# Mutating a minibinder against 6-carboxy-5,6,7,8-tetrahydropterin synthase

The target, 6-carboxy-5,6,7,8-tetrahydropterin synthase: MEIRLDGWRLNLTFAAAHFIADYSKCSRLHGHSYAVSIVIKGEPKKGIILDFVELKNKIRQIIEELDHKVIIPTKGEIKINMGENEIEVKHREKRFIFPKEDCAFIPTESSSAENLASYILQKFLESFVPPSNIEEVGIGVDEGYGQGAWAWRKIK

The starting binder, 72 residues long: NREEDEQIANTVKIALFFVKQNGVAAMDEEVMRDLAQTQMGEYGERGYRRALAVLREVMRELREEERRRRRQ

The two are predicted to dock like this:
């Protein structure tokens, strides 16, 4: 049995800017409206798998750190220079400078929907001790309507 | 050399900013290794090992500081 939270319908959304190194037009700085969906698979315990309000609040806390930010992946080929008040980001011949507070670091190779889904799933699981009735967790990240990626983790 | 030392310092600054955003628990061994590999590529295996050693020490100190704050 599963429960589903639809990110667009529930306004579990955020706006962010990024670029994807070496991917044609995606290598230019650009932005998306993102929506975050979650699926929890498990067996009901006293008729309930998990509290929907608590799930929504956890997702909102995670996406708040990404909202209105430039997302910088730290594991890839991007070089990062930390100044006093700004962050310089370089890859090949490209160079960007952003205010520090405008940036969010994620420990991924890229800021693609696939990597964001994996990251948000990891963040969710860091703060979530799964009750014994929970079997699997999925996080979906859409880049605008109709396209996105899902990451899954089996608990049991 | 001075350039390598400066890049190690920069790597630590990236880690500190990451921890400020995500908490010290999020900077685990795998994330530290990935960060050192990415930022120290020009300095080979020696630069990587030096940066990783510094990251480990810094994170150990931050974890200890966090434990002290919880006790007050």

The site centered on target strands bearing the hydrophobic residues I80, M82, I87 and F105. Helix 1 of the binder covered them with I14, F17 and F18, while its N10 and Q21 hydrogen-bonded to the strands' backbone. Helix 2 lay beside target P107 and the more polar stretch from T74 to K79.

All structures and effects on binding described here were computed, not measured. Each candidate was made from the incumbent, the best design so far, and its mutations were carried forward only if it displaced that design.

## I14N/Q39W

The predicted verdict on I14N/Q39W was reduced binding. Binder I14 had nestled against target I80, M82 and F105, and the backbone of binder Q39 had hydrogen-bonded to target K79. The candidate could not be placed reliably. Either a polar amide in the hydrophobic patch or a bulky indole at its edge may have been responsible.

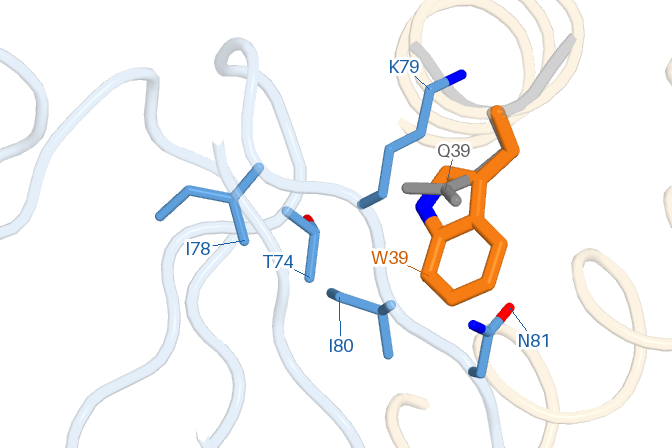
Q39W, overlaid on the earlier design's pose, with the old side chain gray, the new one orange and target T74, I78, K79, I80 and N81 blue. Throughout, dashed lines are the polar contacts of just the one model drawn; the text goes by what most predictions agree on, which may be fewer bonds.

## V31H/T38S

The modelled interaction between the target and the V31H/T38S variant benefited greatly, and this candidate became the incumbent. Binder V31 had touched only target P107, whereas histidine also reached T74 and K75 and hydrogen-bonded to T74. Binder S38 merely grazed the target, giving up threonine's hydrogen bonds. A longer, polar side chain at 31 plausibly suited the target loop, although this comparison did not separate the mutations.

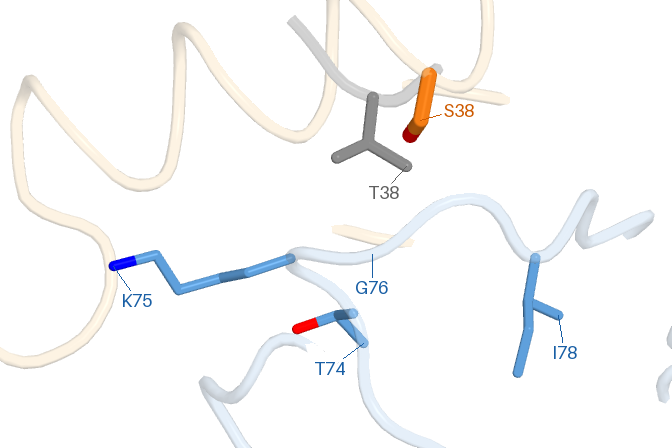
T38S beside target T74, K75, G76 and I78.

## N10R/F17W

As I read the prediction, N10R/F17W was a large loss for binding. Binder N10 had hydrogen-bonded to the backbone of target I80 and M82, and binder F17 had rested among target M82, I87, K100 and F105. No dependable arrangement emerged for the candidate. Both replacements were larger, and either could have spoiled a close fit.

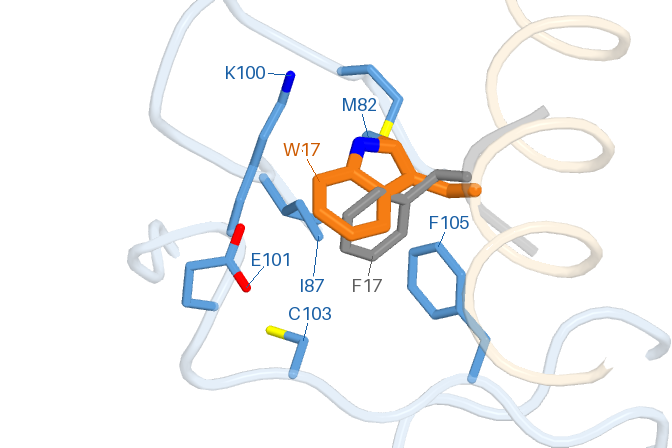
F17W among target M82, I87, K100 and F105.

## F18I/D34N

Carrying F18I/D34N, the computed complex appeared far less stable than the incumbent's. Binder F18 had spanned target F105, I106 and P107; isoleucine kept only F105 of these and picked up T74. Binder N34 scarcely reached target K75, against which aspartate had rested. Losing the broad aromatic ring was a plausible cause, though not an isolated one.

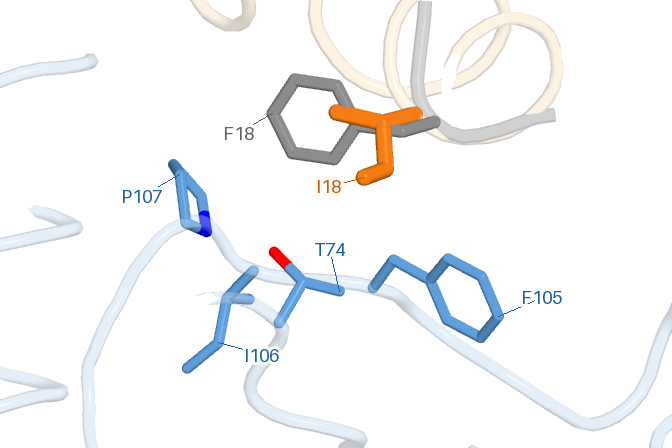
F18I with target T74, F105, I106 and P107.

## K13D/D34H

The computed verdict on K13D/D34H was weaker binding. Binder D13 still touched target M82, and binder H34 kept contact with target K75 while adding hydrogen bonds to the backbone of K75 and G76. However, binder H31 and Q39 lost their packing against target T74 and K79, respectively. Those losses, or aspartate's poor fit to a helix, may have outweighed the new bonds.

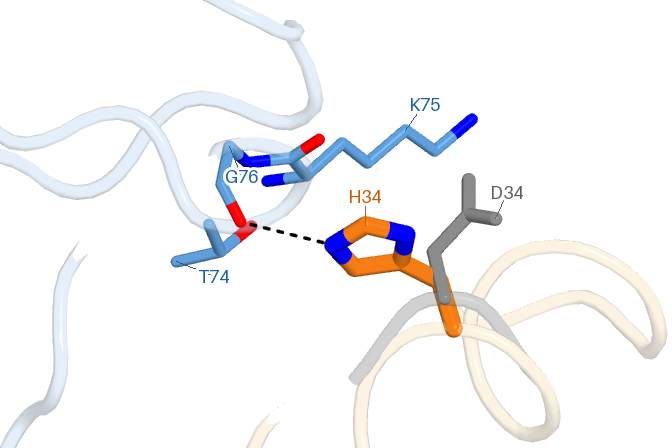
D34H beside target T74, K75 and G76.

## F18Y/N22E

The predicted interaction with the target suffered badly under F18Y/N22E. Binder Y18 gained a hydrogen bond to target Y119 but left I106. Binder E22 traded asparagine's hydrogen bonds to target Y119 and the F105 backbone for a salt bridge with K123, close to the negative charge of target E65. Binder H31 also lost its hydrogen bond to target T74. Repulsion and rearranged polar contacts could both have contributed.

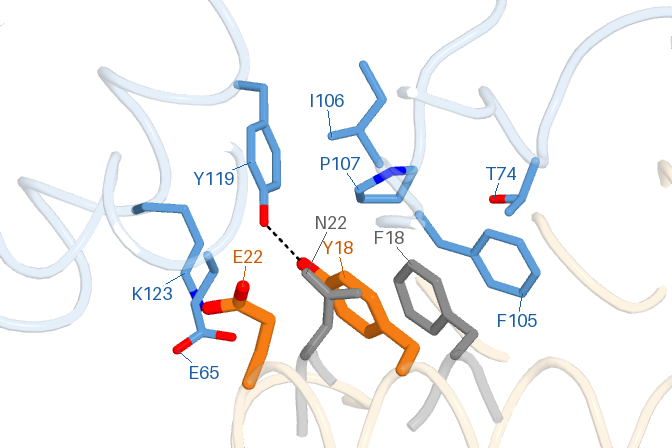
F18Y/N22E with target E65, F105, I106, P107, Y119 and K123.

## G41S/A51G

To my eye, G41S/A51G was a gain for predicted binding, and both mutations passed into the new incumbent. In a binder loop, G41 had made no lasting contact, but serine hydrogen-bonded to target K79. Position 51, in helix 3, had no steady contact before or after. The new bond offered the simplest explanation, although an indirect effect of A51G remained possible.

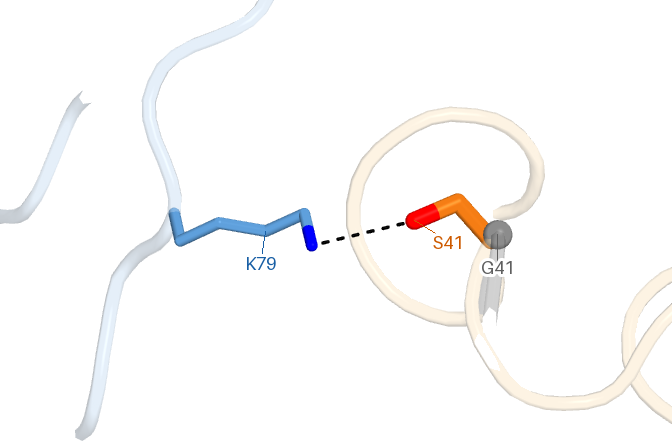
G41S beside target K79.

## S38T

Carrying S38T, the modelled complex appeared more stable than the incumbent's, so this return to the starting residue was kept. Where serine had only brushed the target, threonine hydrogen-bonded to the backbone of target G76 and leaned on E77. Its extra methyl group probably added packing and oriented the hydroxyl. In hindsight, this suggested that V31H had driven the gain from V31H/T38S.

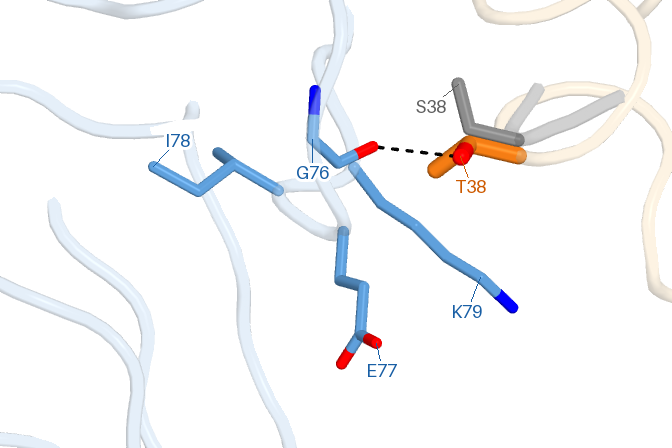
S38T with target G76, E77, I78 and K79.

## E30K/Q39S

For E30K/Q39S, the verdict was a predicted drop in binding. Binder E30 had formed a salt bridge with target K75, and lysine put like charges together instead. Binder Q39 had hydrogen-bonded to the backbone of target I78 and I80 and lain against K79, whereas serine made no persistent contact. Repulsion and lost reach were both credible causes.

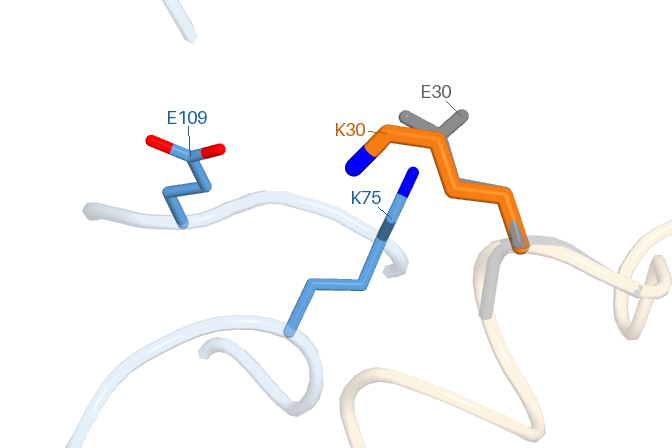
E30K near target K75 and E109.

## F18L/Q39F

The computed interaction between the target and the F18L/Q39F variant suffered severely. Binder L18 held target F105 but let go of I106 and P107. Binder F39 touched target I80, yet its ring could not reproduce glutamine's hydrogen bonds. Hydrophobicity alone seemed a poor substitute for shape at one position or for hydrogen bonding at the other.

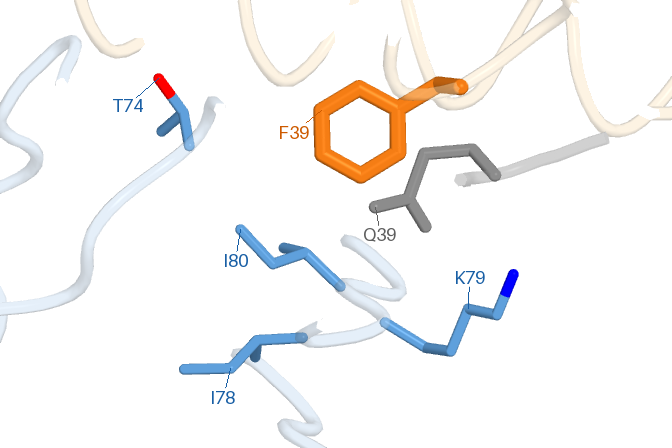
Q39F with target T74, I78, K79 and I80.

## K13E/D34A

The way I saw it, K13E/D34A was a non-event for predicted binding, and the incumbent stayed. Binder E13 met target M82 as lysine had, and binder A34 still touched target K75 without the salt bridge. Unless the effects cancelled, neither original charge mattered much.

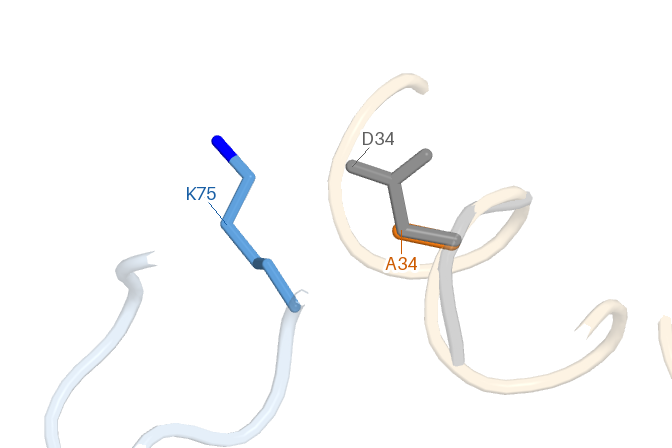
D34A beside target K75.

## H31M/T38Y

With H31M/T38Y, the predicted complex looked far less stable than the incumbent's. Binder H31 and T38 had hydrogen-bonded to target T74 and the G76 backbone, respectively. The candidate's placement was too uncertain to assign contacts. Methionine lacked histidine's polar ring, and tyrosine may have been too large to sit against the loop.

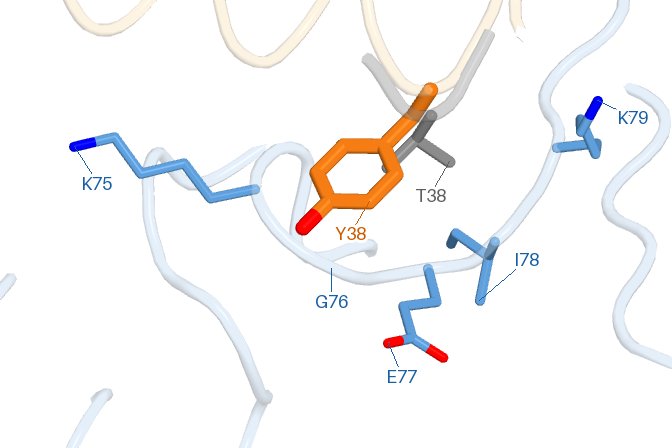
T38Y with target K75, G76, E77, I78 and K79.

## D34S

The modelled verdict on D34S was essentially unchanged binding, so it was not adopted. Serine stayed against target K75 and replaced the salt bridge with a hydrogen bond to that residue's backbone. This supported the inference that binder position 34 did not need a negative charge.

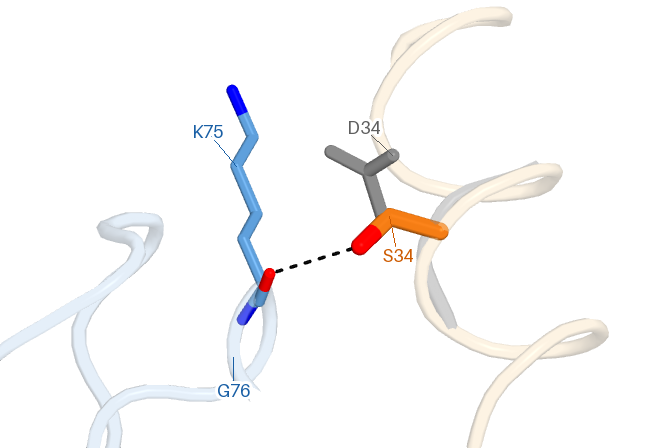
D34S beside target K75 and G76.

## L35F

The expected interaction with the target suffered greatly from L35F. Binder L35 had only skimmed target T74, whereas phenylalanine pressed against it. Other packing appeared too, but target K75 lost its packing with binder E30 and its salt bridge with binder D34. Since that bridge had seemed dispensable, the likelier problem was that the larger ring shifted how helix 2 sat.

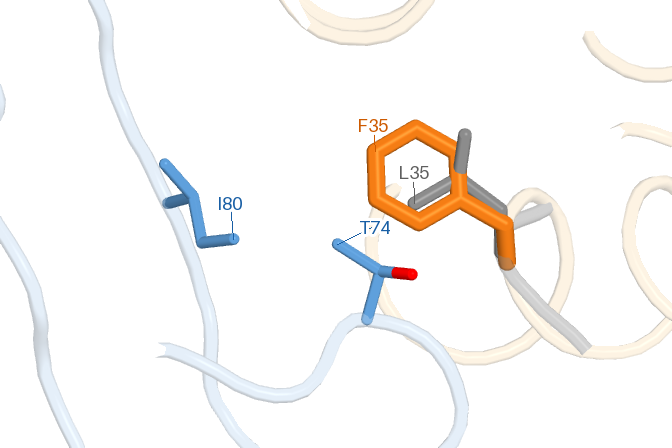
L35F with target T74 and I80.

## F17S

I read F17S as a loss for computed binding. Phenylalanine had contacted target M82, I87, K100 and F105, and serine retained only F105. Binder I14 also lost target F105, and binder Q21 its hydrogen bond to the target C103 backbone. The ring apparently both covered the hydrophobic patch and steadied its neighbors.

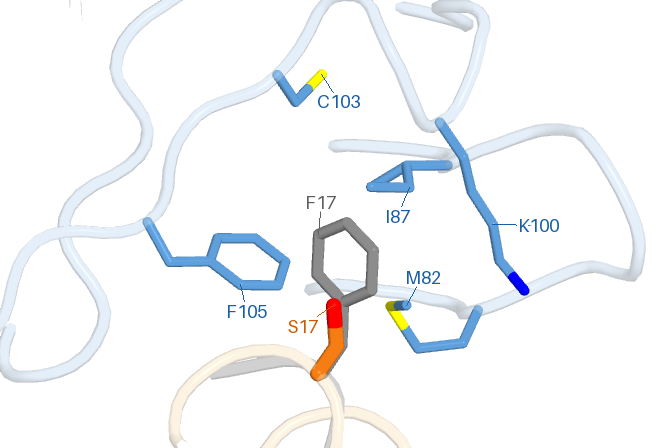
F17S among target M82, I87, K100, C103 and F105.

## N10S/E42R

Carrying N10S/E42R, the modelled complex appeared much less stable than the incumbent's. Binder S10 kept the hydrogen bond to the backbone of target M82 but lost that to I80. Binder E42 had formed a salt bridge with target K79, while arginine found no steady partner. The shorter reach, the reversed charge or both could have accounted for the decline.

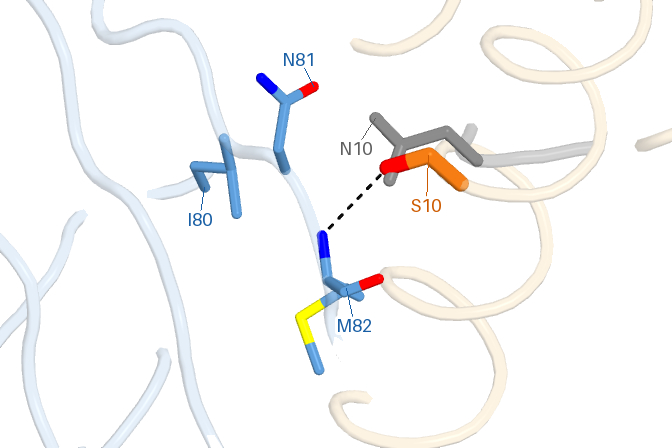
N10S beside target I80, N81 and M82.

## N10Q/H31D

The predicted verdict on N10Q/H31D was sharply reduced binding. Binder N10 had bridged the backbone of target I80 and M82, and binder H31 had fitted against target T74, K75 and P107. No trustworthy binding geometry was found for the candidate. Glutamine may have carried the amide too far, and aspartate may have failed to replace the ring's packing.

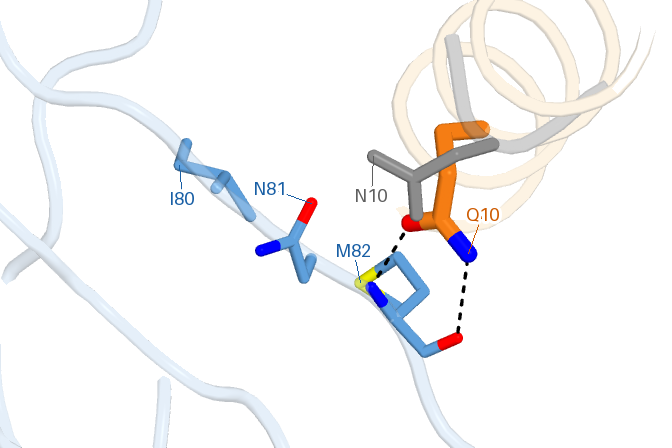
N10Q beside target I80, N81 and M82.

## K13V

The computed interaction between the target and the K13V variant suffered heavily. Valine touched target M82 as lysine had, and binder N10 even gained a hydrogen bond to target N81, so the contacts did not explain the result. One possibility was that valine, like aspartate, supported helix 1 less well than lysine or glutamate.

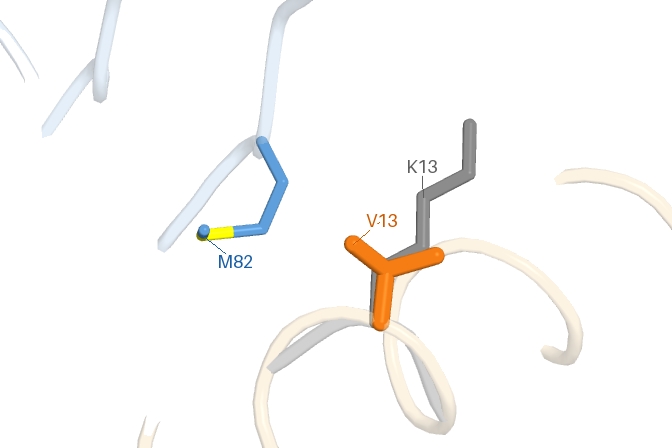
K13V beside target M82.

## The final design: V31H/G41S/A51G

The best design carried V31H/G41S/A51G, with T38 restored. It was predicted to bind far better than the starting design, through a confidently modelled interface.

Its sequence: NREEDEQIANTVKIALFFVKQNGVAAMDEEHMRDLAQTQMSEYGERGYRRGLAVLREVMRELREEERRRRRQ

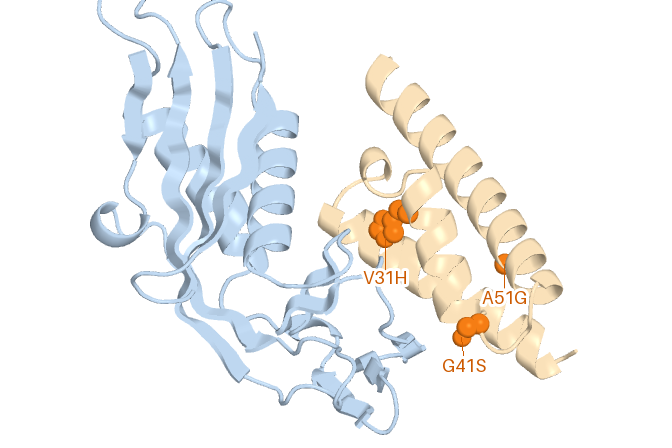
The final complex, with the target pale blue, the binder pale orange and side chains that differ from the start as orange spheres.

## What this target wanted from a binder

On binder helix 1, the predictions favored hydrophobic I14, F17 and F18 over the patch around target F105, flanked by the amides of binder N10, Q21 and N22 bonding to target backbone. Position 13 seemed to need a helix-friendly side chain more than a particular charge.

Along target T74 to I80, they favored polar binder residues of suitable reach: histidine at 31, threonine at 38, glutamine at 39 and serine at 41, the last tested only with A51G. Binder E30 and E42 complemented target K75 and K79, while binder position 34 tolerated small neutral residues.

The predictions disfavored valine at binder position 13, serine at 17 and an aromatic ring at 35. Paired mutations argued, less conclusively, against resizing N10, replacing F18, adding bulk at 38 or 39, placing an acid near target E65 or facing the target's lysines with positive charge.